# BrnT toxin and a nanobody: interface edits one by one

The target is a BrnT family toxin from Pseudomonadota, and the binder is a nanobody; both are numbered sequentially along the chains shown.

Target sequence: MEFEWDPAKDEANRRKHGLSFFQAIRAFYGRPLTLPGREHNGELRSLTIGRIETLLVVSVVHTDRAGRTRLISARPASRRERELFHGFEAREN

Starting nanobody: QVQLVESVGGLVQPGDSLRLSCAASGPGFDNYVMAWFRQVPGKEREFVSHIFKNGITKYADSVEGRFTISRDSAKRTVYLQMNTLAPEDTAAYYCAALLLDLDDNDYELEIDSWGQGTLVTVSS

Predicted starting complex, target first:
């Protein structure tokens, strides 16, 4: 899986959420939970919830760009997102 | 846009079970969160249950433990198994297709399409 992002968005995301897009890449490894979103202005975005550290689950908005995964935003998962993710992890254990 | 058709409901006795199905036609079934809502005449539609494509479910408190939602991607169909039915479960039941509306990590589940509704009556 290949990743890309706008460096300006990465810097803004780091300031806002304390998380760089490079750190967020790890959310796509292991068993991430990916939920597709509705299309807006020709762009189909998805939400990926994944574990990047033992105690850290993150939520990443992304889109497909010519076979690459373009990161749009990343933050620590909300309580609701963590609950959804933990339910997902528990099904196969 | 997906079109949704619910199975025929019915008249049942308290304690009975009933299974509803909802067939989807049109593109994109796998992208939807599928849901059931219900409406007692004169009241607002209320959430009953939804299910993500990966099988994760959520239920309203009033039906948890009694109702089970499931989906079959090959048949493009969602089901609601209703057990231990009571008179308060009497309502028109609606199938719905929902999408995540994503903007900068904020998301909402938004109704994209409704079914026509099917009446379930539990005698009192």

The structures and the binding outcomes described here all come from computation; none were measured in a laboratory.

## L102E/Y107F

The candidate carrying L102E and Y107F is predicted to bind more weakly than the starting design, so the template stayed unchanged. Both residues sit in the nanobody's CDR3. In the template, L102 lay against target G37, R45, S46 and L47, while Y107 touched L47, R80 and E81 and hydrogen-bonded to R80. Neither new side chain could be placed reliably. Putting a charge where leucine met L47 may have hurt, as may losing tyrosine's hydroxyl, but the pair cannot be separated.

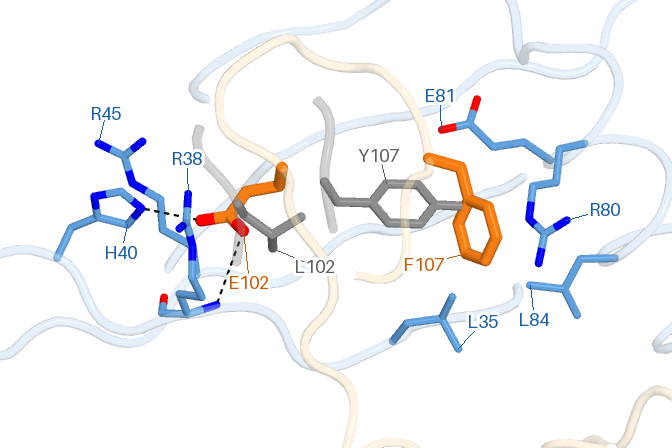
L102E and Y107F near target R38, R45, R80 and E81, with the old side chains in gray, the new ones in orange and the target's residues in blue. Here and below, any dashes link polar atoms that lie close in one sampled model; the text follows the consensus of the predictions, so the two can differ.

## D104L

D104L is disfavored by the calculation, and the template was kept. D104, also in CDR3, made only slight contact with target R45, V61, I72 and S73. The position of the new leucine is uncertain. Swapping a negative charge for a greasy side chain near R45 could cost some attraction, though such sparse contacts do not really explain the result.

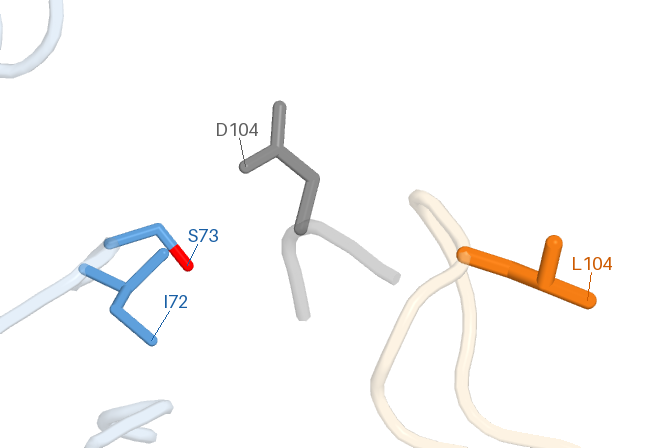
D104L laid onto the earlier design's pose, with target I72 and S73.

## N54Q

N54Q comes out ahead in the prediction and became the new template. In CDR2, N54 rested on target L33, and its backbone hydrogen-bonded to R91. Q54 keeps both interactions, adds contact with F88 on a target helix, and hydrogen-bonds through its side chain to the backbone of T34. The likely reason is length: glutamine keeps the amide but reaches further. The gain came despite D101 losing its contact with target H40.

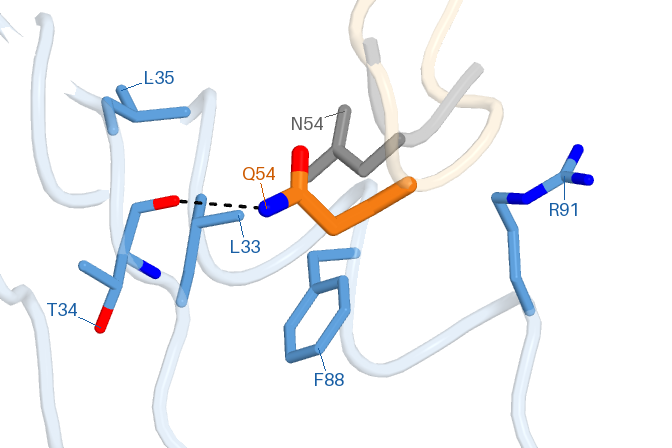
N54Q beside target L33, T34, L35, F88 and R91.

## L100I

With Q54 in place, L100I is expected to be a much stronger binder, and it was carried forward. L100 in CDR3 had touched target L35 and L47, and its backbone paired with that of R38. I100 keeps the L35 contact and the backbone pairing but gives up L47, so its own contacts do not explain the gain. Changes nearby may contribute: the backbone of D104 now hydrogen-bonds to target R75, and D106 reaches R80, although Y107 loses L47.

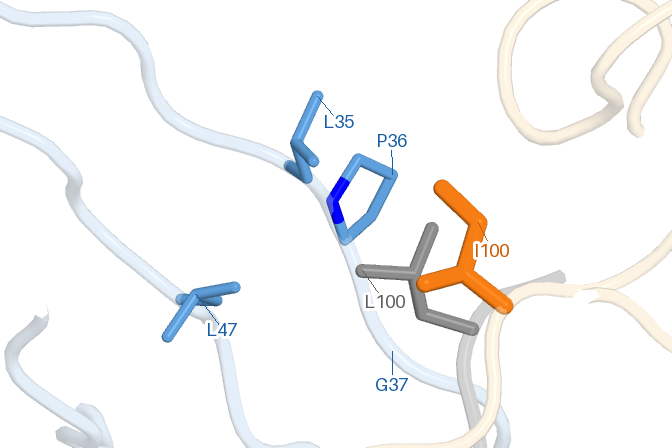
L100I beside target L35, P36, G37 and L47.

## F52Y/I100E

Combining F52Y with I100E is predicted to weaken binding greatly, so the template stayed as it was. F52, in CDR2, sat against target L35 and L84; I100 touched L35 and paired with the backbone of R38. The model places neither replacement with confidence. A charged glutamate is a poor substitute for isoleucine against L35, which may account for part of the loss. The share due to F52Y is unknown.

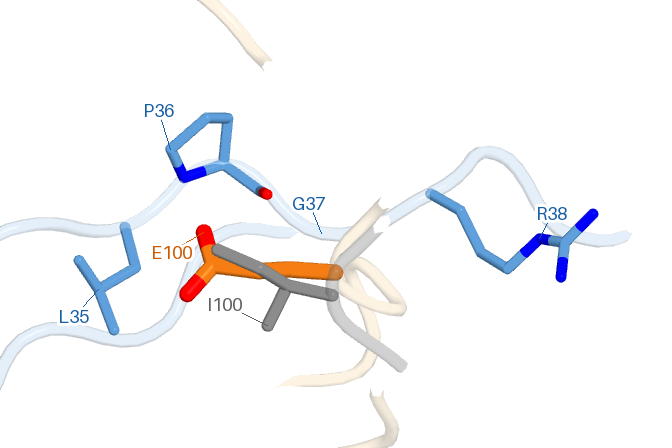
I100E laid onto the earlier design's pose, with target L35, P36, G37 and R38.

## Q54F

Q54F is strongly disfavored by the calculation and was not kept. The phenylalanine still touches target L33 and F88, gains L84, and retains the backbone hydrogen bond to R91. What disappears is the side-chain hydrogen bond to the backbone of T34, since phenylalanine has no polar group to make it. That loss probably matters more than the extra greasy contact. L102 also lost its contact with G37.

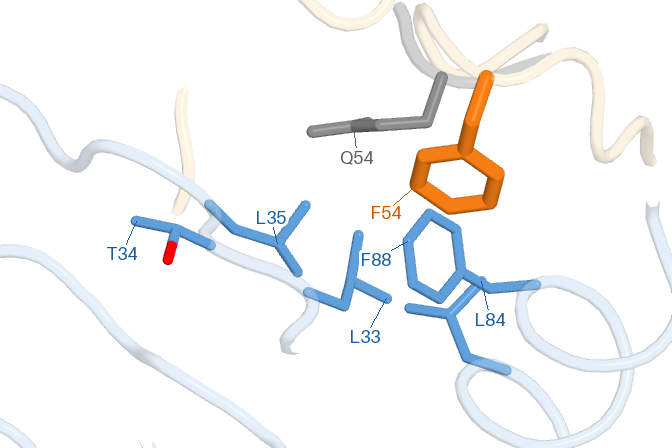
Q54F beside target L33, T34, L35, L84 and F88.

## G55T

G55T falls far behind the template in the prediction and was dropped. G55 is the CDR2 residue next to Q54, and its backbone hydrogen-bonded to target R91. No reliable position emerged for T55. Glycine has no side chain, so the added bulk may disturb this close backbone contact.

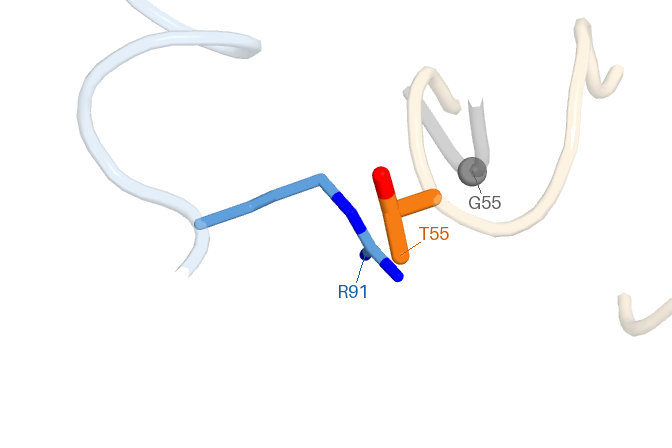
G55T laid onto the earlier design's pose, with target R91.

## I56T

The candidate with I56T is expected to be a far weaker binder, leaving the template in place. I56, at the same CDR2 edge, filled a greasy patch formed by target L33, L84, G87 and F88. T56 touches only L84. Threonine is smaller and more polar, which fits the lost contacts. In CDR3, Y107 picked up L47 while D106 let go of R80.

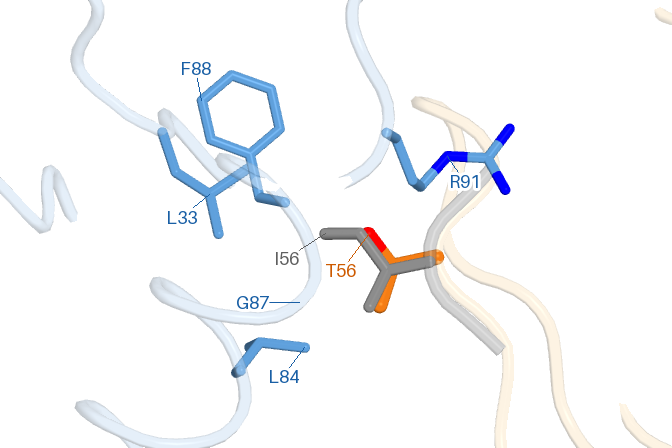
I56T beside target L33, L84, G87, F88 and R91.

## F52P

F52P is predicted to bind much more weakly, and the template held. The phenylalanine ring had covered target L35 on a strand and L84 on a helix. The pose of P52 is not dependable. Proline is smaller and lacks the aromatic ring, so it probably cannot cover the same surface.

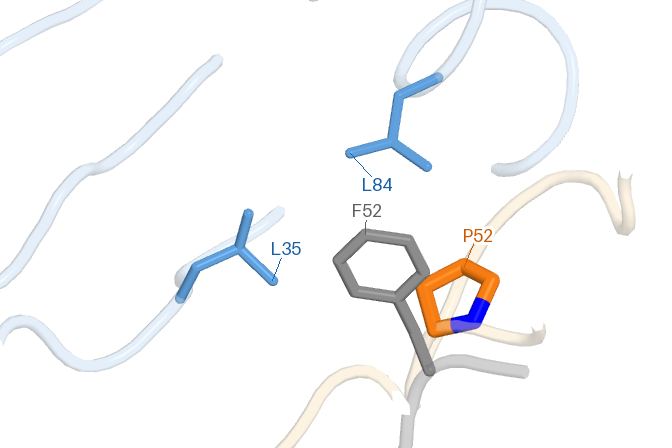
F52P beside target L35 and L84.

## L99M/D106V

Making L99M and D106V together leaves the candidate far behind in the prediction, and neither was kept. Both lie in CDR3. M99 still touches target R38, as L99 did. D106 had formed a salt bridge with R80 and a hydrogen bond to S78, despite sitting near the like-charged E81; V106 makes only faint contact with R75. An uncharged valine cannot replace that salt bridge, a plausible cause of the drop, but the two edits were not tested apart. N105 and Y107 gained some contacts, while D101 lost R38 and D104 lost its backbone hydrogen bond to R75.

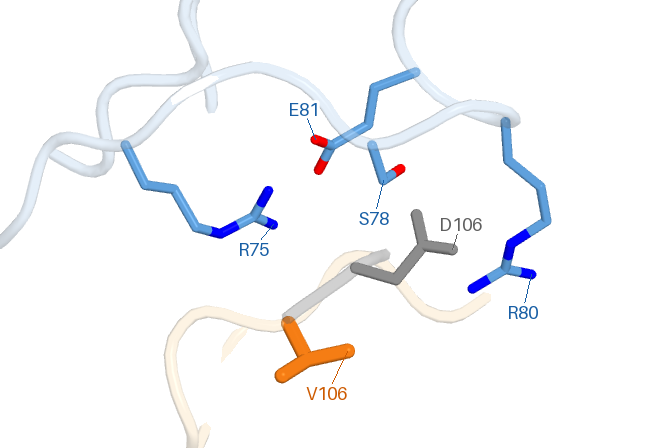
D106V beside target R75, S78, R80 and E81.

## Y107K

Y107K is heavily disfavored by the calculation, so the template was retained. In this template, Y107 lay over target R80, E81 and L84, with its backbone hydrogen-bonded to R80. The lysine has no trustworthy placement. It lacks the broad aromatic ring that covered this helix, which may be the main loss.

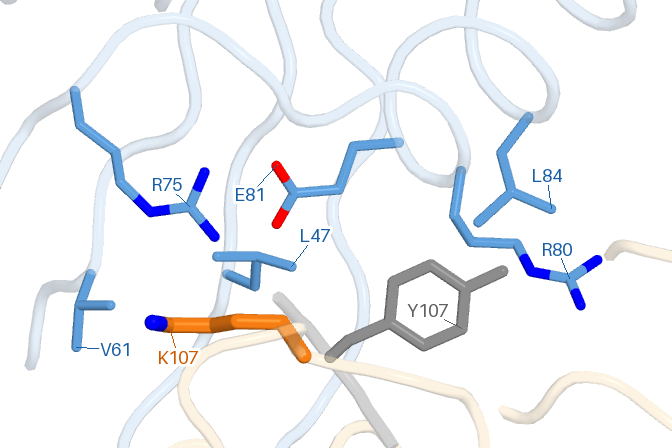
Y107K beside target L47, V61, R75, R80, E81 and L84.

## D106E/Y107E

Joining D106E to Y107E is expected to give a far weaker binder, and the template did not change. D106 brought its salt bridge with target R80 and hydrogen bond to S78; Y107 brought its contacts with R80, E81 and L84. Neither glutamate is confidently positioned. E106 keeps the negative charge, whereas E107 removes the aromatic ring, so the second edit is the easier one to suspect. The pair alone cannot settle it.

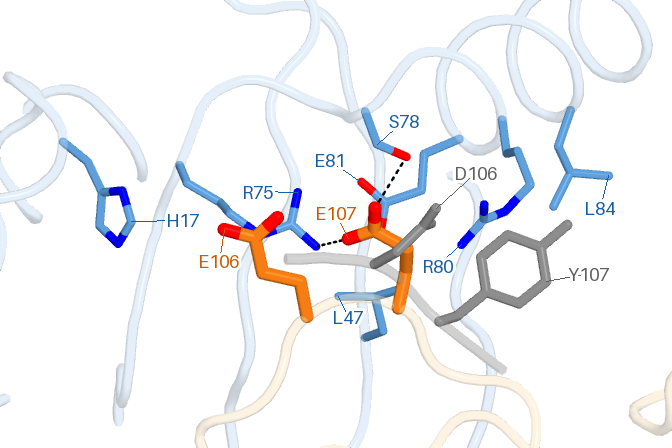
D106E and Y107E beside target S78, R80, E81 and L84.

## Y107Q

Y107Q, too, is predicted to bind far more weakly than the template, which was kept. The starting contacts were the same: target R80, E81 and L84, plus the backbone hydrogen bond to R80. The model is unsure where Q107 goes. Glutamine is neutral, so charge is not needed to explain a loss here; the missing ring again offers a simple reason.

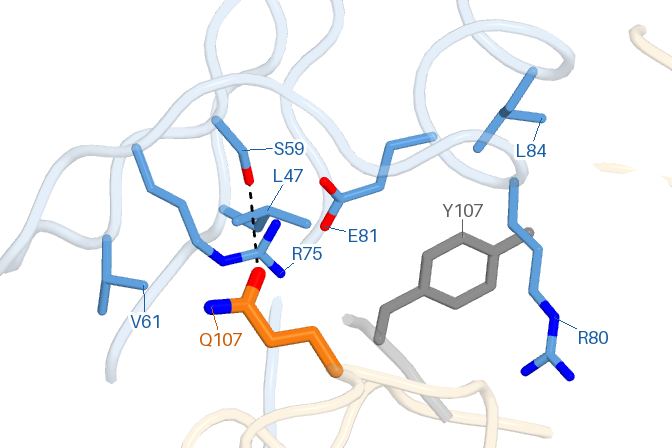
Y107Q beside target L47, V61, R80, E81 and L84.

## I100N

I100N comes out far behind in the prediction and was set aside. I100 had touched target L35 while its backbone paired with that of R38. N100 has no confident position. Asparagine is polar, a likely mismatch for the greasy L35, and this single edit shows that position 100 is sensitive in its own right.

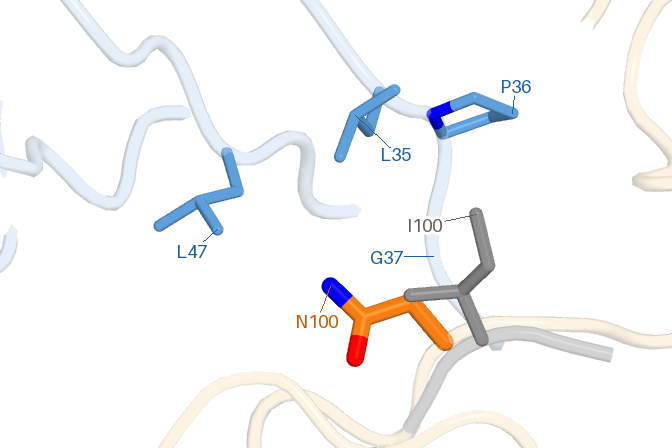
I100N beside target L35, P36, G37 and L47.

## D101E/D103G

The candidate with D101E and D103G is favored by the calculation, and both edits entered the template. D101 had only touched target R38. E101 forms a salt bridge with R38 and a hydrogen bond to H40, which its longer side chain may make possible. Residue 103 met R75 only lightly, before and after. The contacts therefore point toward E101, but no candidate tested either edit alone. Nearby, D106 gained contact with S78, and the backbone of Y107 gained a hydrogen bond to E81.

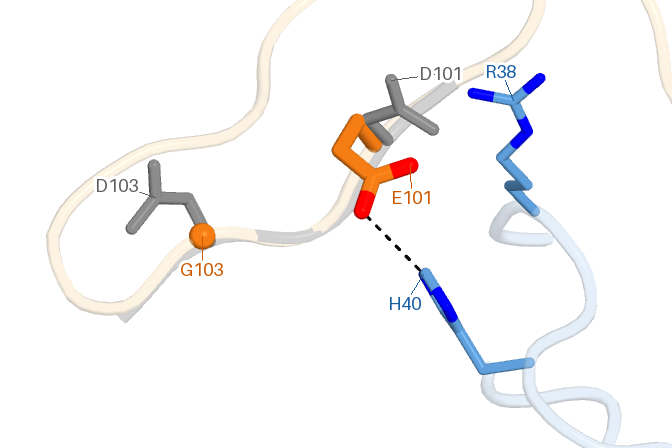
D101E and D103G, with target R38 and H40.

## Q54M

Q54M is predicted to bind more weakly, so Q54 stayed. M54 still touches target L33 and keeps the backbone hydrogen bond to R91, but it loses F88 and the side-chain hydrogen bond to the backbone of T34. Methionine is similar in length to glutamine but has no amide, which suggests that reach alone is not enough. I56 also lost its contact with L33.

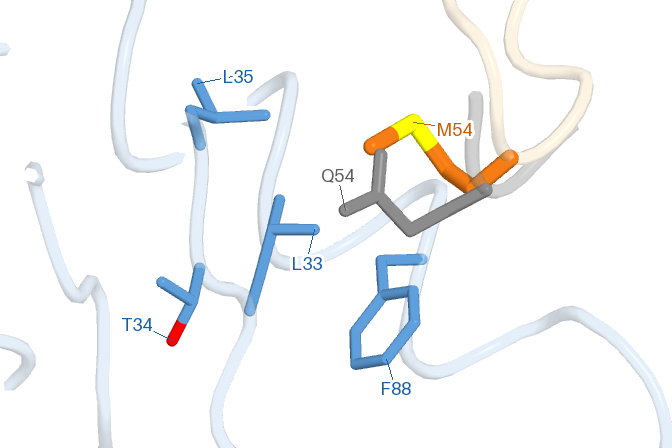
Q54M beside target L33, T34, L35 and F88.

## The best design

The best design carries N54Q, L100I, D101E and D103G, and it is predicted to bind far more tightly than the starting nanobody.

Final nanobody: QVQLVESVGGLVQPGDSLRLSCAASGPGFDNYVMAWFRQVPGKEREFVSHIFKQGITKYADSVEGRFTISRDSAKRTVYLQMNTLAPEDTAAYYCAALLIELGDNDYELEIDSWGQGTLVTVSS

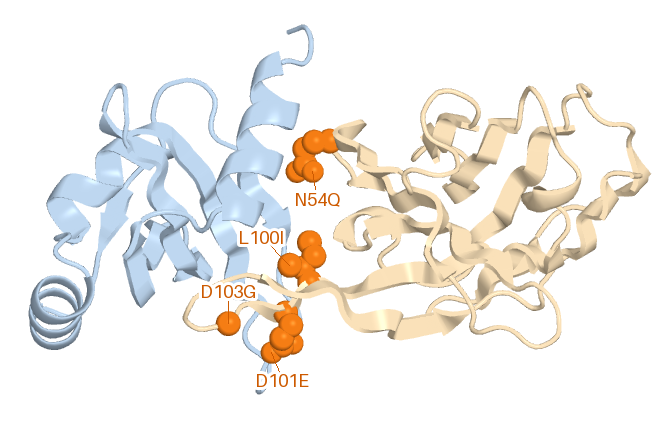
The whole final complex, with the target in pale blue, the nanobody in pale orange and the side chains that differ from the start as orange spheres.

## What this target wants from a binder

The predictions favor a greasy CDR2 surface with one well-placed amide. F52 covers target L35 and L84, and proline there fared badly; tyrosine was tried only alongside I100E. I56 fills the patch around L33, L84 and F88, where threonine was too little. Between them, position 54 favors glutamine, which joins contact with L33 and F88 to a hydrogen bond with the backbone of T34. Asparagine, phenylalanine and methionine all ranked lower. G55 is best left as glycine, judging by the one replacement tried.

In CDR3, position 100 favors isoleucine against L35. Leucine was weaker, and asparagine was much worse; glutamate also failed, though in a pair. Position 107 favors tyrosine over R80, E81 and L84: lysine and glutamine each failed alone, while phenylalanine and glutamate were tested only in company.

The target's arginines reward acidic partners. In the final model, E101 and E110 form salt bridges with R38, and D106 and E108 do so with R80. The case for E101 is shared with D103G, and that for D106 rests on paired edits; E108 and E110 were never varied. L102 lies against G37, R45, S46 and L47, but its only test was also in a pair. At position 104, aspartate is preferred to leucine, for reasons the contacts leave unclear.

The things to avoid are polar replacements at the greasy positions 56 and 100, loss of the ring at 52 or 107, and a purely greasy side chain at 54.